# Antibody side chains at a helical site on a phage holin

Target, an LLH-family phage holin from Enterococcus (possibly a single domain): MSKEIVKNEVVKVVAEMAKREVPNEVKKRTAVATINRFLNENKDLSLSDKEIDDLIEEVVSDGSE

Starting antibody Fv: VH: QVQLVQSGAEVKKPGSSVKVSCKASGYTFTSYAMHWVRQAPGQGLEWMGVILHGDFPLDYNQRFKGRVTITADESTSTAYMELSSLRSEDTAVYYCARQDFSKGGLDYWGQGTLVTVSS VL: DIVMTQTPLSLSVTPGQPASISCRSSRSLYFESFGTLLHWYLQKPGQSPQLLIYKASDRFIGVPDRFSGSGSGTDFTLKISRVEAEDVGVYYCSQSLDTLNTFGQGTKLEIK

The site was mostly helical. On the target, a loop around Arg20 and Pro23 led into a helix bearing Val26, Arg29, Thr30, Asn36 and Arg37, while another helix supplied Asp49, Ile52 and Asp53. The heavy chain mainly covered the loop end, the light chain mainly the remainder.

All structures here were predicted by computer, and all outcomes were calculated from their interfaces rather than measured. Numbering runs sequentially along each chain. Residues labelled heavy-chain or light-chain are the antibody's. Each mutant was made from, and compared with, the current lead, initially the starting Fv.

## 1. Heavy-chain position 30

Changing heavy-chain threonine 30 to proline was predicted to be neutral. In CDR-H1, the threonine had only grazed the target's Glu21 and Val22, and proline made no lasting contact. There was apparently little to lose at this edge, and the lead was unchanged.

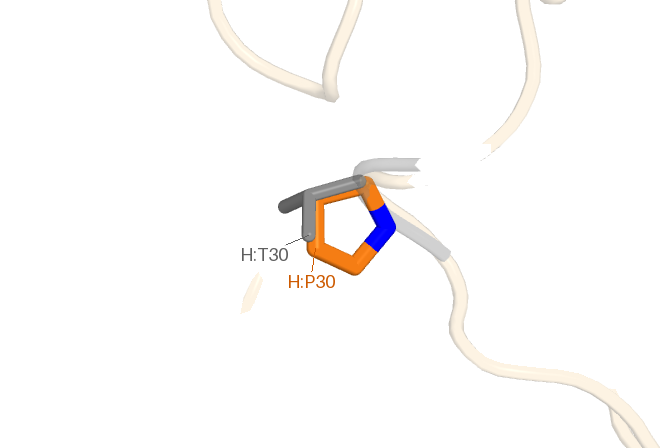
Heavy-chain threonine 30 to proline, overlaid on the new pose, with the old side chain gray, the new one orange and no target residue (blue elsewhere) near enough to draw. Here and below, any dashes link polar atoms that lie close in one sampled model; the description keeps to bonds found in a majority of the models.

## 2. Light-chain position 100

The mutant carrying light-chain leucine 100 to lysine ranked about level with the current lead. Both CDR-L3 side chains lay against the target's Arg37, although lysine brought a like charge close to it. Light-chain Ser33 also lost its hydrogen bond to the target's Asp53. Neither apparent drawback shifted the ranking, and the mutation was not kept.

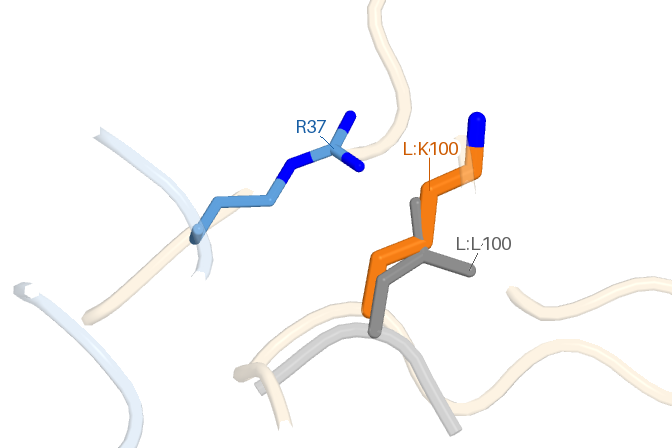
Light-chain leucine 100 to lysine, beside the target's Arg37.

## 3. Light-chain position 98

For light-chain aspartate 98 to valine, the predicted effect was negligible. Valine preserved this CDR-L3 residue's packing on the target's Asn36 and Arg37 but gave up the salt bridge to Arg37. Light-chain Asp1 lost its own bridge to that arginine and sat near the target's similarly charged Glu41. A new backbone hydrogen bond between light-chain Thr99 and the target's Ala33 may have compensated. The lead stayed as it was.

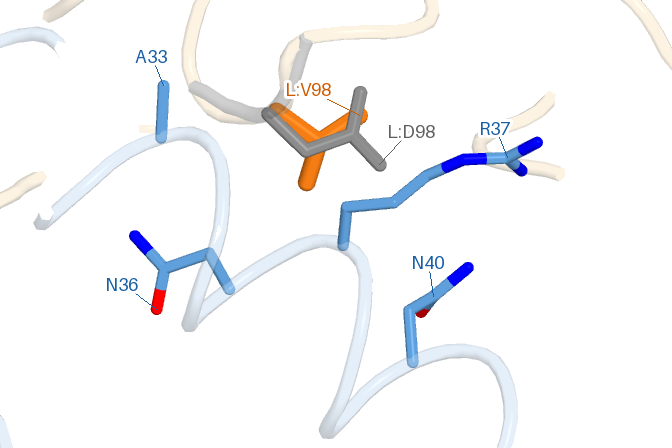
Light-chain aspartate 98 to valine, with the target's Ala33, Asn36, Arg37 and Asn40.

## 4. Heavy-chain positions 56 and 101, light-chain positions 97 and 100

This mutant combined heavy-chain phenylalanine 56 to leucine and phenylalanine 101 to tyrosine with light-chain leucine 97 to tyrosine and leucine 100 to alanine. It was predicted to boost binding and became the current lead.

In CDR-H2, heavy-chain Leu56 retained contact with the target's Arg20 but not Glu16 or Met17. In CDR-H3, heavy-chain Tyr101 lay on the target's Glu25 and Val26, whereas phenylalanine had lain on Val26 and Arg29 and made a backbone hydrogen bond to the latter. Light-chain Tyr97 and Ala100 preserved their predecessors' contacts with the target's Asn36 and Arg37, respectively.

Light-chain Asp98 gained a hydrogen bond to the target's Asn40, light-chain Thr99 reached Thr34, and heavy-chain Leu52 left Met17. The interface seemed to have resettled, and no single mutation could be credited.

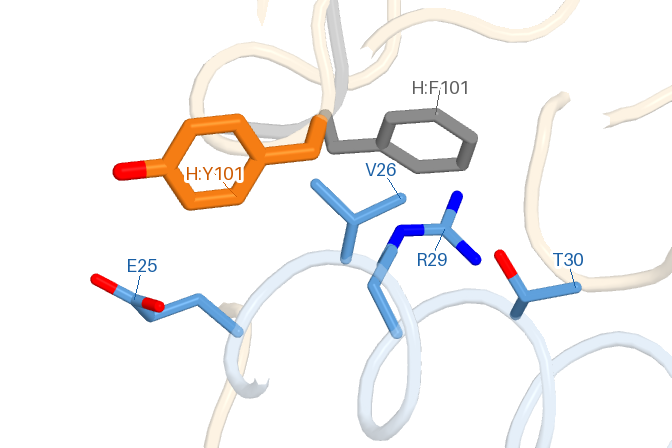
Heavy-chain phenylalanine 101 to tyrosine, with the target's Glu25, Val26, Arg29 and Thr30.

## 5. Heavy-chain position 52

Heavy-chain leucine 52 to valine was predicted to be deleterious and was dropped. This CDR-H2 leucine had rested on the target's Val26 and Thr30. Valine, one carbon shorter, lost that packing and made a backbone hydrogen bond to the target's Arg20 instead. Leucine's reach into this largely nonpolar patch probably mattered more than the new bond.

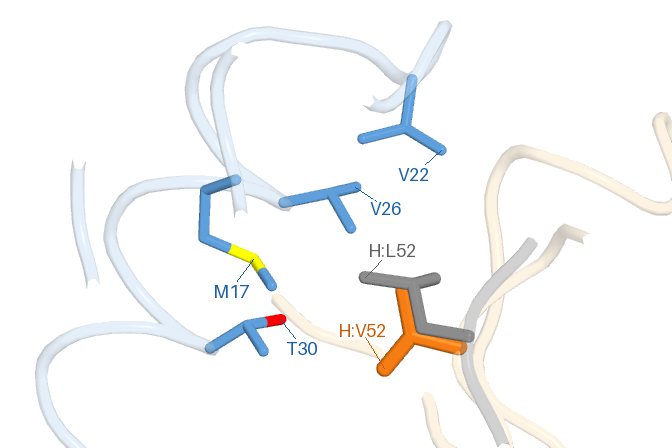
Heavy-chain leucine 52 to valine, with the target's Met17, Val22, Val26 and Thr30.

## 6. Heavy-chain position 103, light-chain position 34

With heavy-chain lysine 103 to leucine and light-chain phenylalanine 34 to asparagine, the mutant ranked better and took over as the current lead. Neither residue at the CDR-H3 position touched the target consistently. In CDR-L1, phenylalanine had covered the target's Lys28, Arg29 and Val32, while asparagine only brushed the last two. Light-chain Glu32 gained packing on the target's Asp49.

Removing a positive charge may have suited this basic stretch of the target, but the contacts did not clearly explain the gain or divide it between the mutations.

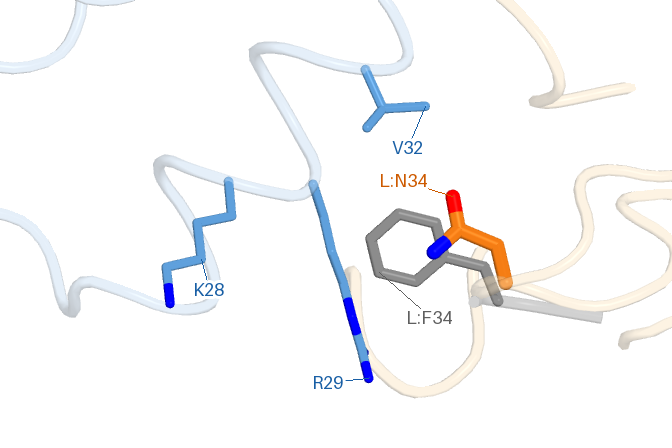
Light-chain phenylalanine 34 to asparagine, with the target's Lys28, Arg29 and Val32.

## 7. Heavy-chain position 31, light-chain position 98

Heavy-chain serine 31 to threonine, together with light-chain aspartate 98 to phenylalanine, was predicted to diminish binding sharply and was discarded. The serine had touched the target's Pro23, and the aspartate had packed on Asn36 and Arg37 while hydrogen-bonding to Asn40. The mutant could not be placed reliably on the target. Since valine had been tolerated at light-chain position 98, ring bulk was a likelier cause than lost charge, though the threonine could also have contributed.

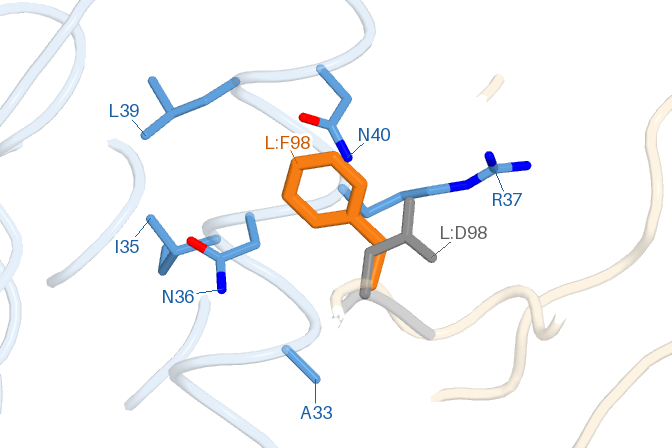
Light-chain aspartate 98 to phenylalanine, overlaid on the earlier pose near the target's Asn36, Arg37 and Asn40.

## 8. Heavy-chain position 104

Heavy-chain glycine 104 to aspartate was predicted to be beneficial, and this mutant became the current lead. The CDR-H3 glycine had made no stable contact, whereas aspartate packed against the target's Arg29 and formed a salt bridge with it. Light-chain Ser96 also gained a backbone hydrogen bond to Arg29, and heavy-chain His53 packed on the target's Arg20.

Here a lone mutation accounted for the gain. Its likely basis was a carboxylate, placed where there had been no side chain, meeting a positive guanidinium group.

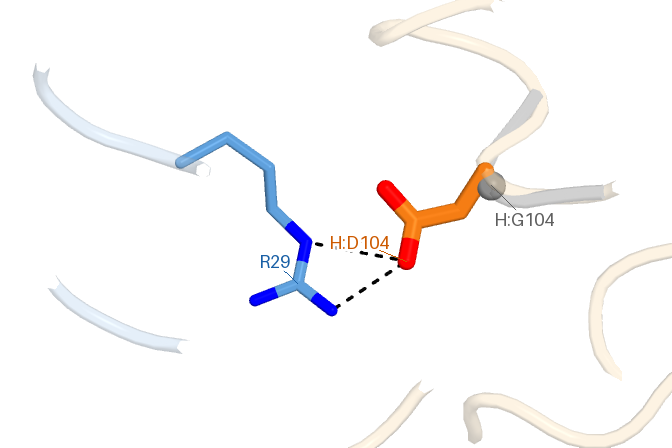
Heavy-chain glycine 104 to aspartate, beside the target's Arg29.

## 9. Heavy-chain position 30, light-chain position 37

Pairing heavy-chain threonine 30 to tyrosine with light-chain leucine 37 to aspartate had a negative predicted effect, so neither was retained. Tyrosine packed on the target's Glu21, which threonine had merely skimmed. In CDR-L1, aspartate turned leucine's faint contact with the target's Arg29 into a salt bridge.

These added contacts did not explain the decline. Possibly a further carboxylate cost more to desolvate than it returned, since heavy-chain Asp104 already served Arg29, but the tyrosine could equally have been responsible.

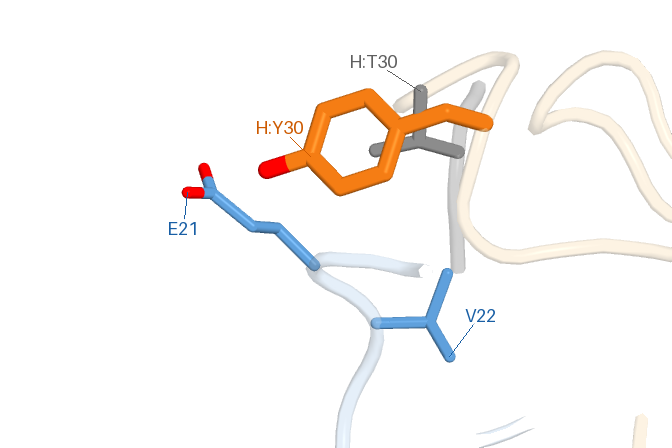
Heavy-chain threonine 30 to tyrosine, with the target's Glu21 and Val22.

## 10. Heavy-chain positions 101 and 104

The mutant bearing heavy-chain tyrosine 101 to leucine and aspartate 104 to asparagine ranked far worse and was set aside. Leucine kept contact with the target's Val26 and made a backbone hydrogen bond to Arg29, but lost Glu25. Uncharged asparagine could not form the salt bridge and scarcely reached Arg29.

Light-chain Ser96 and Asn34, which by now both hydrogen-bonded to Arg29 in the lead, lost those bonds, and light-chain Thr99 left the target's Thr34. A loosened polar network around Arg29 was a plausible cause, although loss of the ring could not be separated from it.

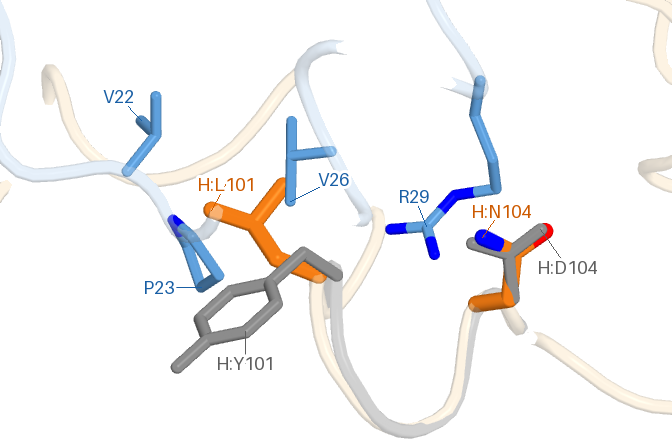
Heavy-chain tyrosine 101 to leucine and aspartate 104 to asparagine, overlaid on the new pose with the target's Val22, Pro23, Val26 and Arg29.

## 11. Light-chain position 33

Light-chain serine 33 to lysine was predicted to diminish binding and was not adopted. The CDR-L1 serine had hydrogen-bonded to the target's Asp53, which lysine hardly touched despite its opposite charge. Light-chain Asn34 also lost its hydrogen bond and packing with the target's Arg29. Because mutant 2 had lost the Asp53 bond without penalty, disturbance of this neighbor may have mattered more.

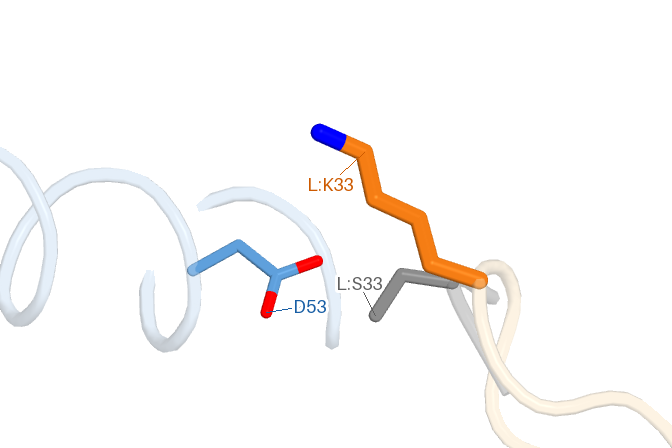
Light-chain serine 33 to lysine, beside the target's Asp53.

## 12. Heavy-chain position 52

Heavy-chain leucine 52 to tryptophan ranked worse, leaving the current lead in place. Leucine by then contacted the target's Arg20, Val22, Val26 and Thr30. Tryptophan kept only Thr30, adding a hydrogen bond to it. Heavy-chain Asp59 gained packing on the target's Arg37, but heavy-chain Leu58 lost Thr30 and light-chain Asn34 lost Arg29. Taken with the valine result, this suggested a space fitted to leucine's size and shape.

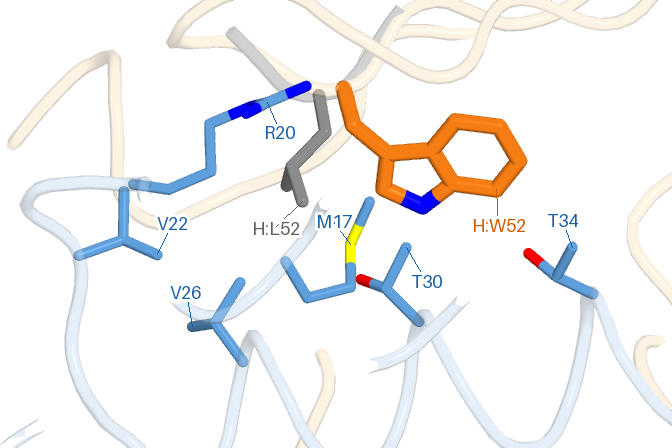
Heavy-chain leucine 52 to tryptophan, with the target's Arg20, Val22, Val26 and Thr30.

## 13. Light-chain positions 34 and 98

Light-chain asparagine 34 to glutamine plus aspartate 98 to tyrosine was predicted to be strongly deleterious and was not carried forward. In the lead, the asparagine hydrogen-bonded to the target's Arg29, and the aspartate packed on Asn36 and formed a salt bridge with Arg37. No trustworthy pose emerged for the mutant. An aromatic residue at light-chain position 98 had again accompanied a steep fall, but again alongside another mutation.

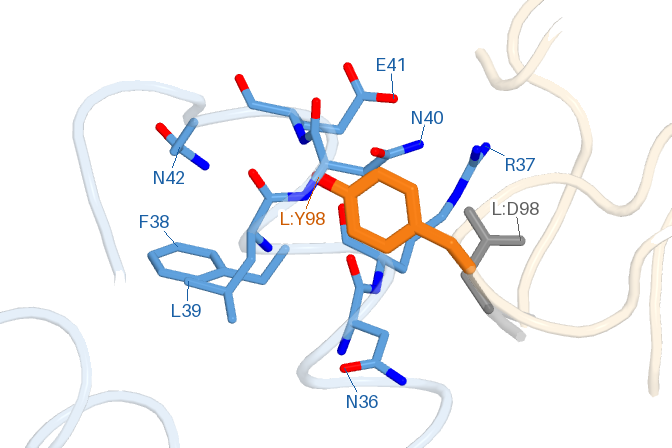
Light-chain aspartate 98 to tyrosine, overlaid on the earlier pose near the target's Asn36, Arg37 and Asn40.

## 14. Heavy-chain positions 52, 58 and 101, light-chain position 33

Heavy-chain leucine 52 to glutamate, leucine 58 to serine and tyrosine 101 to isoleucine were combined with light-chain serine 33 to isoleucine. The predicted effect was strongly negative, and the lead stood.

Between them, the leucines had covered the target's Arg20, Val22, Val26 and Thr30. The tyrosine had lain on Glu25 and Val26, and the serine had bonded to Asp53. Putting polar groups on a nonpolar patch may have been costly, but the mutant's pose was too uncertain to show this.

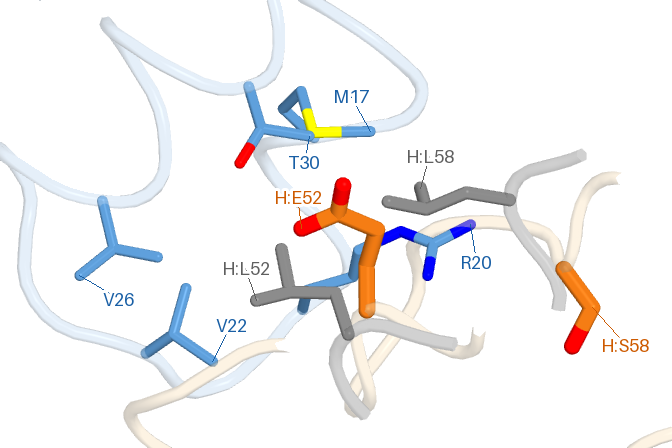
Heavy-chain leucine 52 to glutamate and leucine 58 to serine, overlaid on the earlier pose with the target's Arg20, Val22, Val26 and Thr30.

## 15. Heavy-chain position 59, light-chain positions 31, 33 and 96

This mutant joined heavy-chain aspartate 59 to glutamate with light-chain phenylalanine 31 to methionine, serine 33 to valine and serine 96 to aspartate. It ranked much worse and was abandoned.

The aspartate had formed a salt bridge with the target's Arg37, and the serines had hydrogen-bonded to Asp53 and, through the backbone, Arg29. The phenylalanine had spanned the target's Val32, Asn36, Asp49, Ile52 and Asp53, a broad surface that flexible methionine might fill less well. Without a dependable pose, the cause remained open.

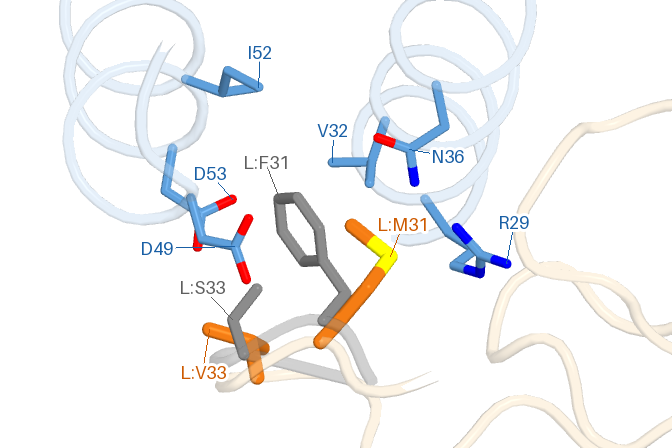
Light-chain phenylalanine 31 to methionine and serine 33 to valine, overlaid on the earlier pose with the target's Val32, Asn36, Asp49, Ile52 and Asp53.

## 16. Light-chain position 34

Light-chain asparagine 34 to glutamate was predicted to diminish binding severely and was not kept. Asparagine had packed on and hydrogen-bonded to the target's Arg29, so an acid might have seemed a natural partner, yet the mutant had no convincing pose. Size alone was an unlikely cause, since phenylalanine had once occupied the position. Repulsion from light-chain Glu32 or heavy-chain Asp104 was possible, but no contacts were available to support it.

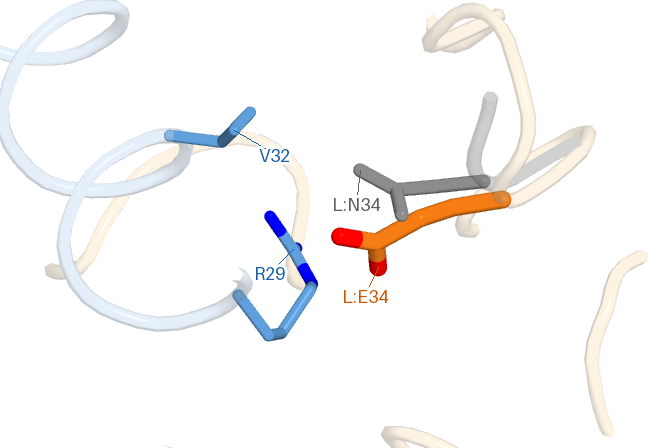
Light-chain asparagine 34 to glutamate, overlaid on the earlier pose with the target's Arg29 and Val32.

## The best design and what the target favored

The best design was mutant 8: VH: QVQLVQSGAEVKKPGSSVKVSCKASGYTFTSYAMHWVRQAPGQGLEWMGVILHGDLPLDYNQRFKGRVTITADESTSTAYMELSSLRSEDTAVYYCARQDYSLDGLDYWGQGTLVTVSS VL: DIVMTQTPLSLSVTPGQPASISCRSSRSLYFESNGTLLHWYLQKPGQSPQLLIYKASDRFIGVPDRFSGSGSGTDFTLKISRVEAEDVGVYYCSQSYDTANTFGQGTKLEIK

It carried heavy-chain Leu56, Tyr101, Leu103 and Asp104 and light-chain Asn34, Tyr97 and Ala100. It ranked far better than the starting Fv, with a confidently predicted interface.

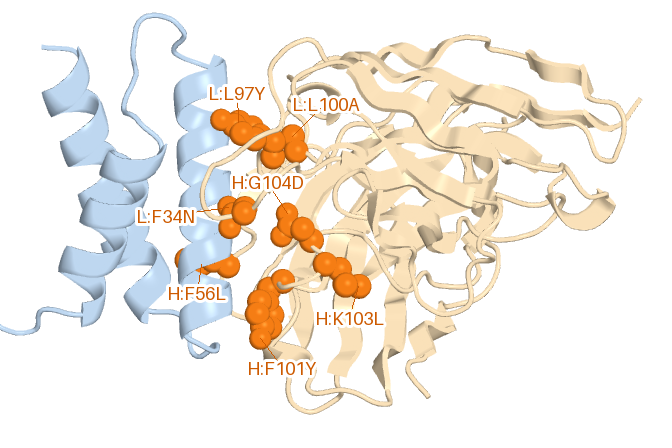
The whole final complex, with the target pale blue, the antibody pale orange and side chains differing from the start as orange spheres.

The predictions favored a single well-placed acid at the target's Arg29, heavy-chain Asp104, supported by hydrogen bonds from neutral light-chain Asn34 and Ser96. On the target's patch around Val22, Val26 and Thr30, they preferred leucine at heavy-chain position 52 to a smaller or larger residue, with heavy-chain Leu58 and Tyr101 alongside.

Light-chain Phe31 bridged the target's helices at Val32 and Ile52, though it was never tested alone, and small, polar light-chain Ser33 suited Asp53 better than lysine did. The target's Arg37 paired with heavy-chain Asp59 and light-chain Asp1 and Asp98, although the charge at position 98 had seemed dispensable in the starting design.

The predictions argued against glutamate at light-chain position 34 and, on weaker evidence from combined mutations, against aromatic rings at light-chain position 98, an extra acid at light-chain position 37 and polar replacements for heavy-chain Leu52 and Leu58. Opposite charge alone was a poor guide, and it was predicted to help only where it fitted the surrounding contacts.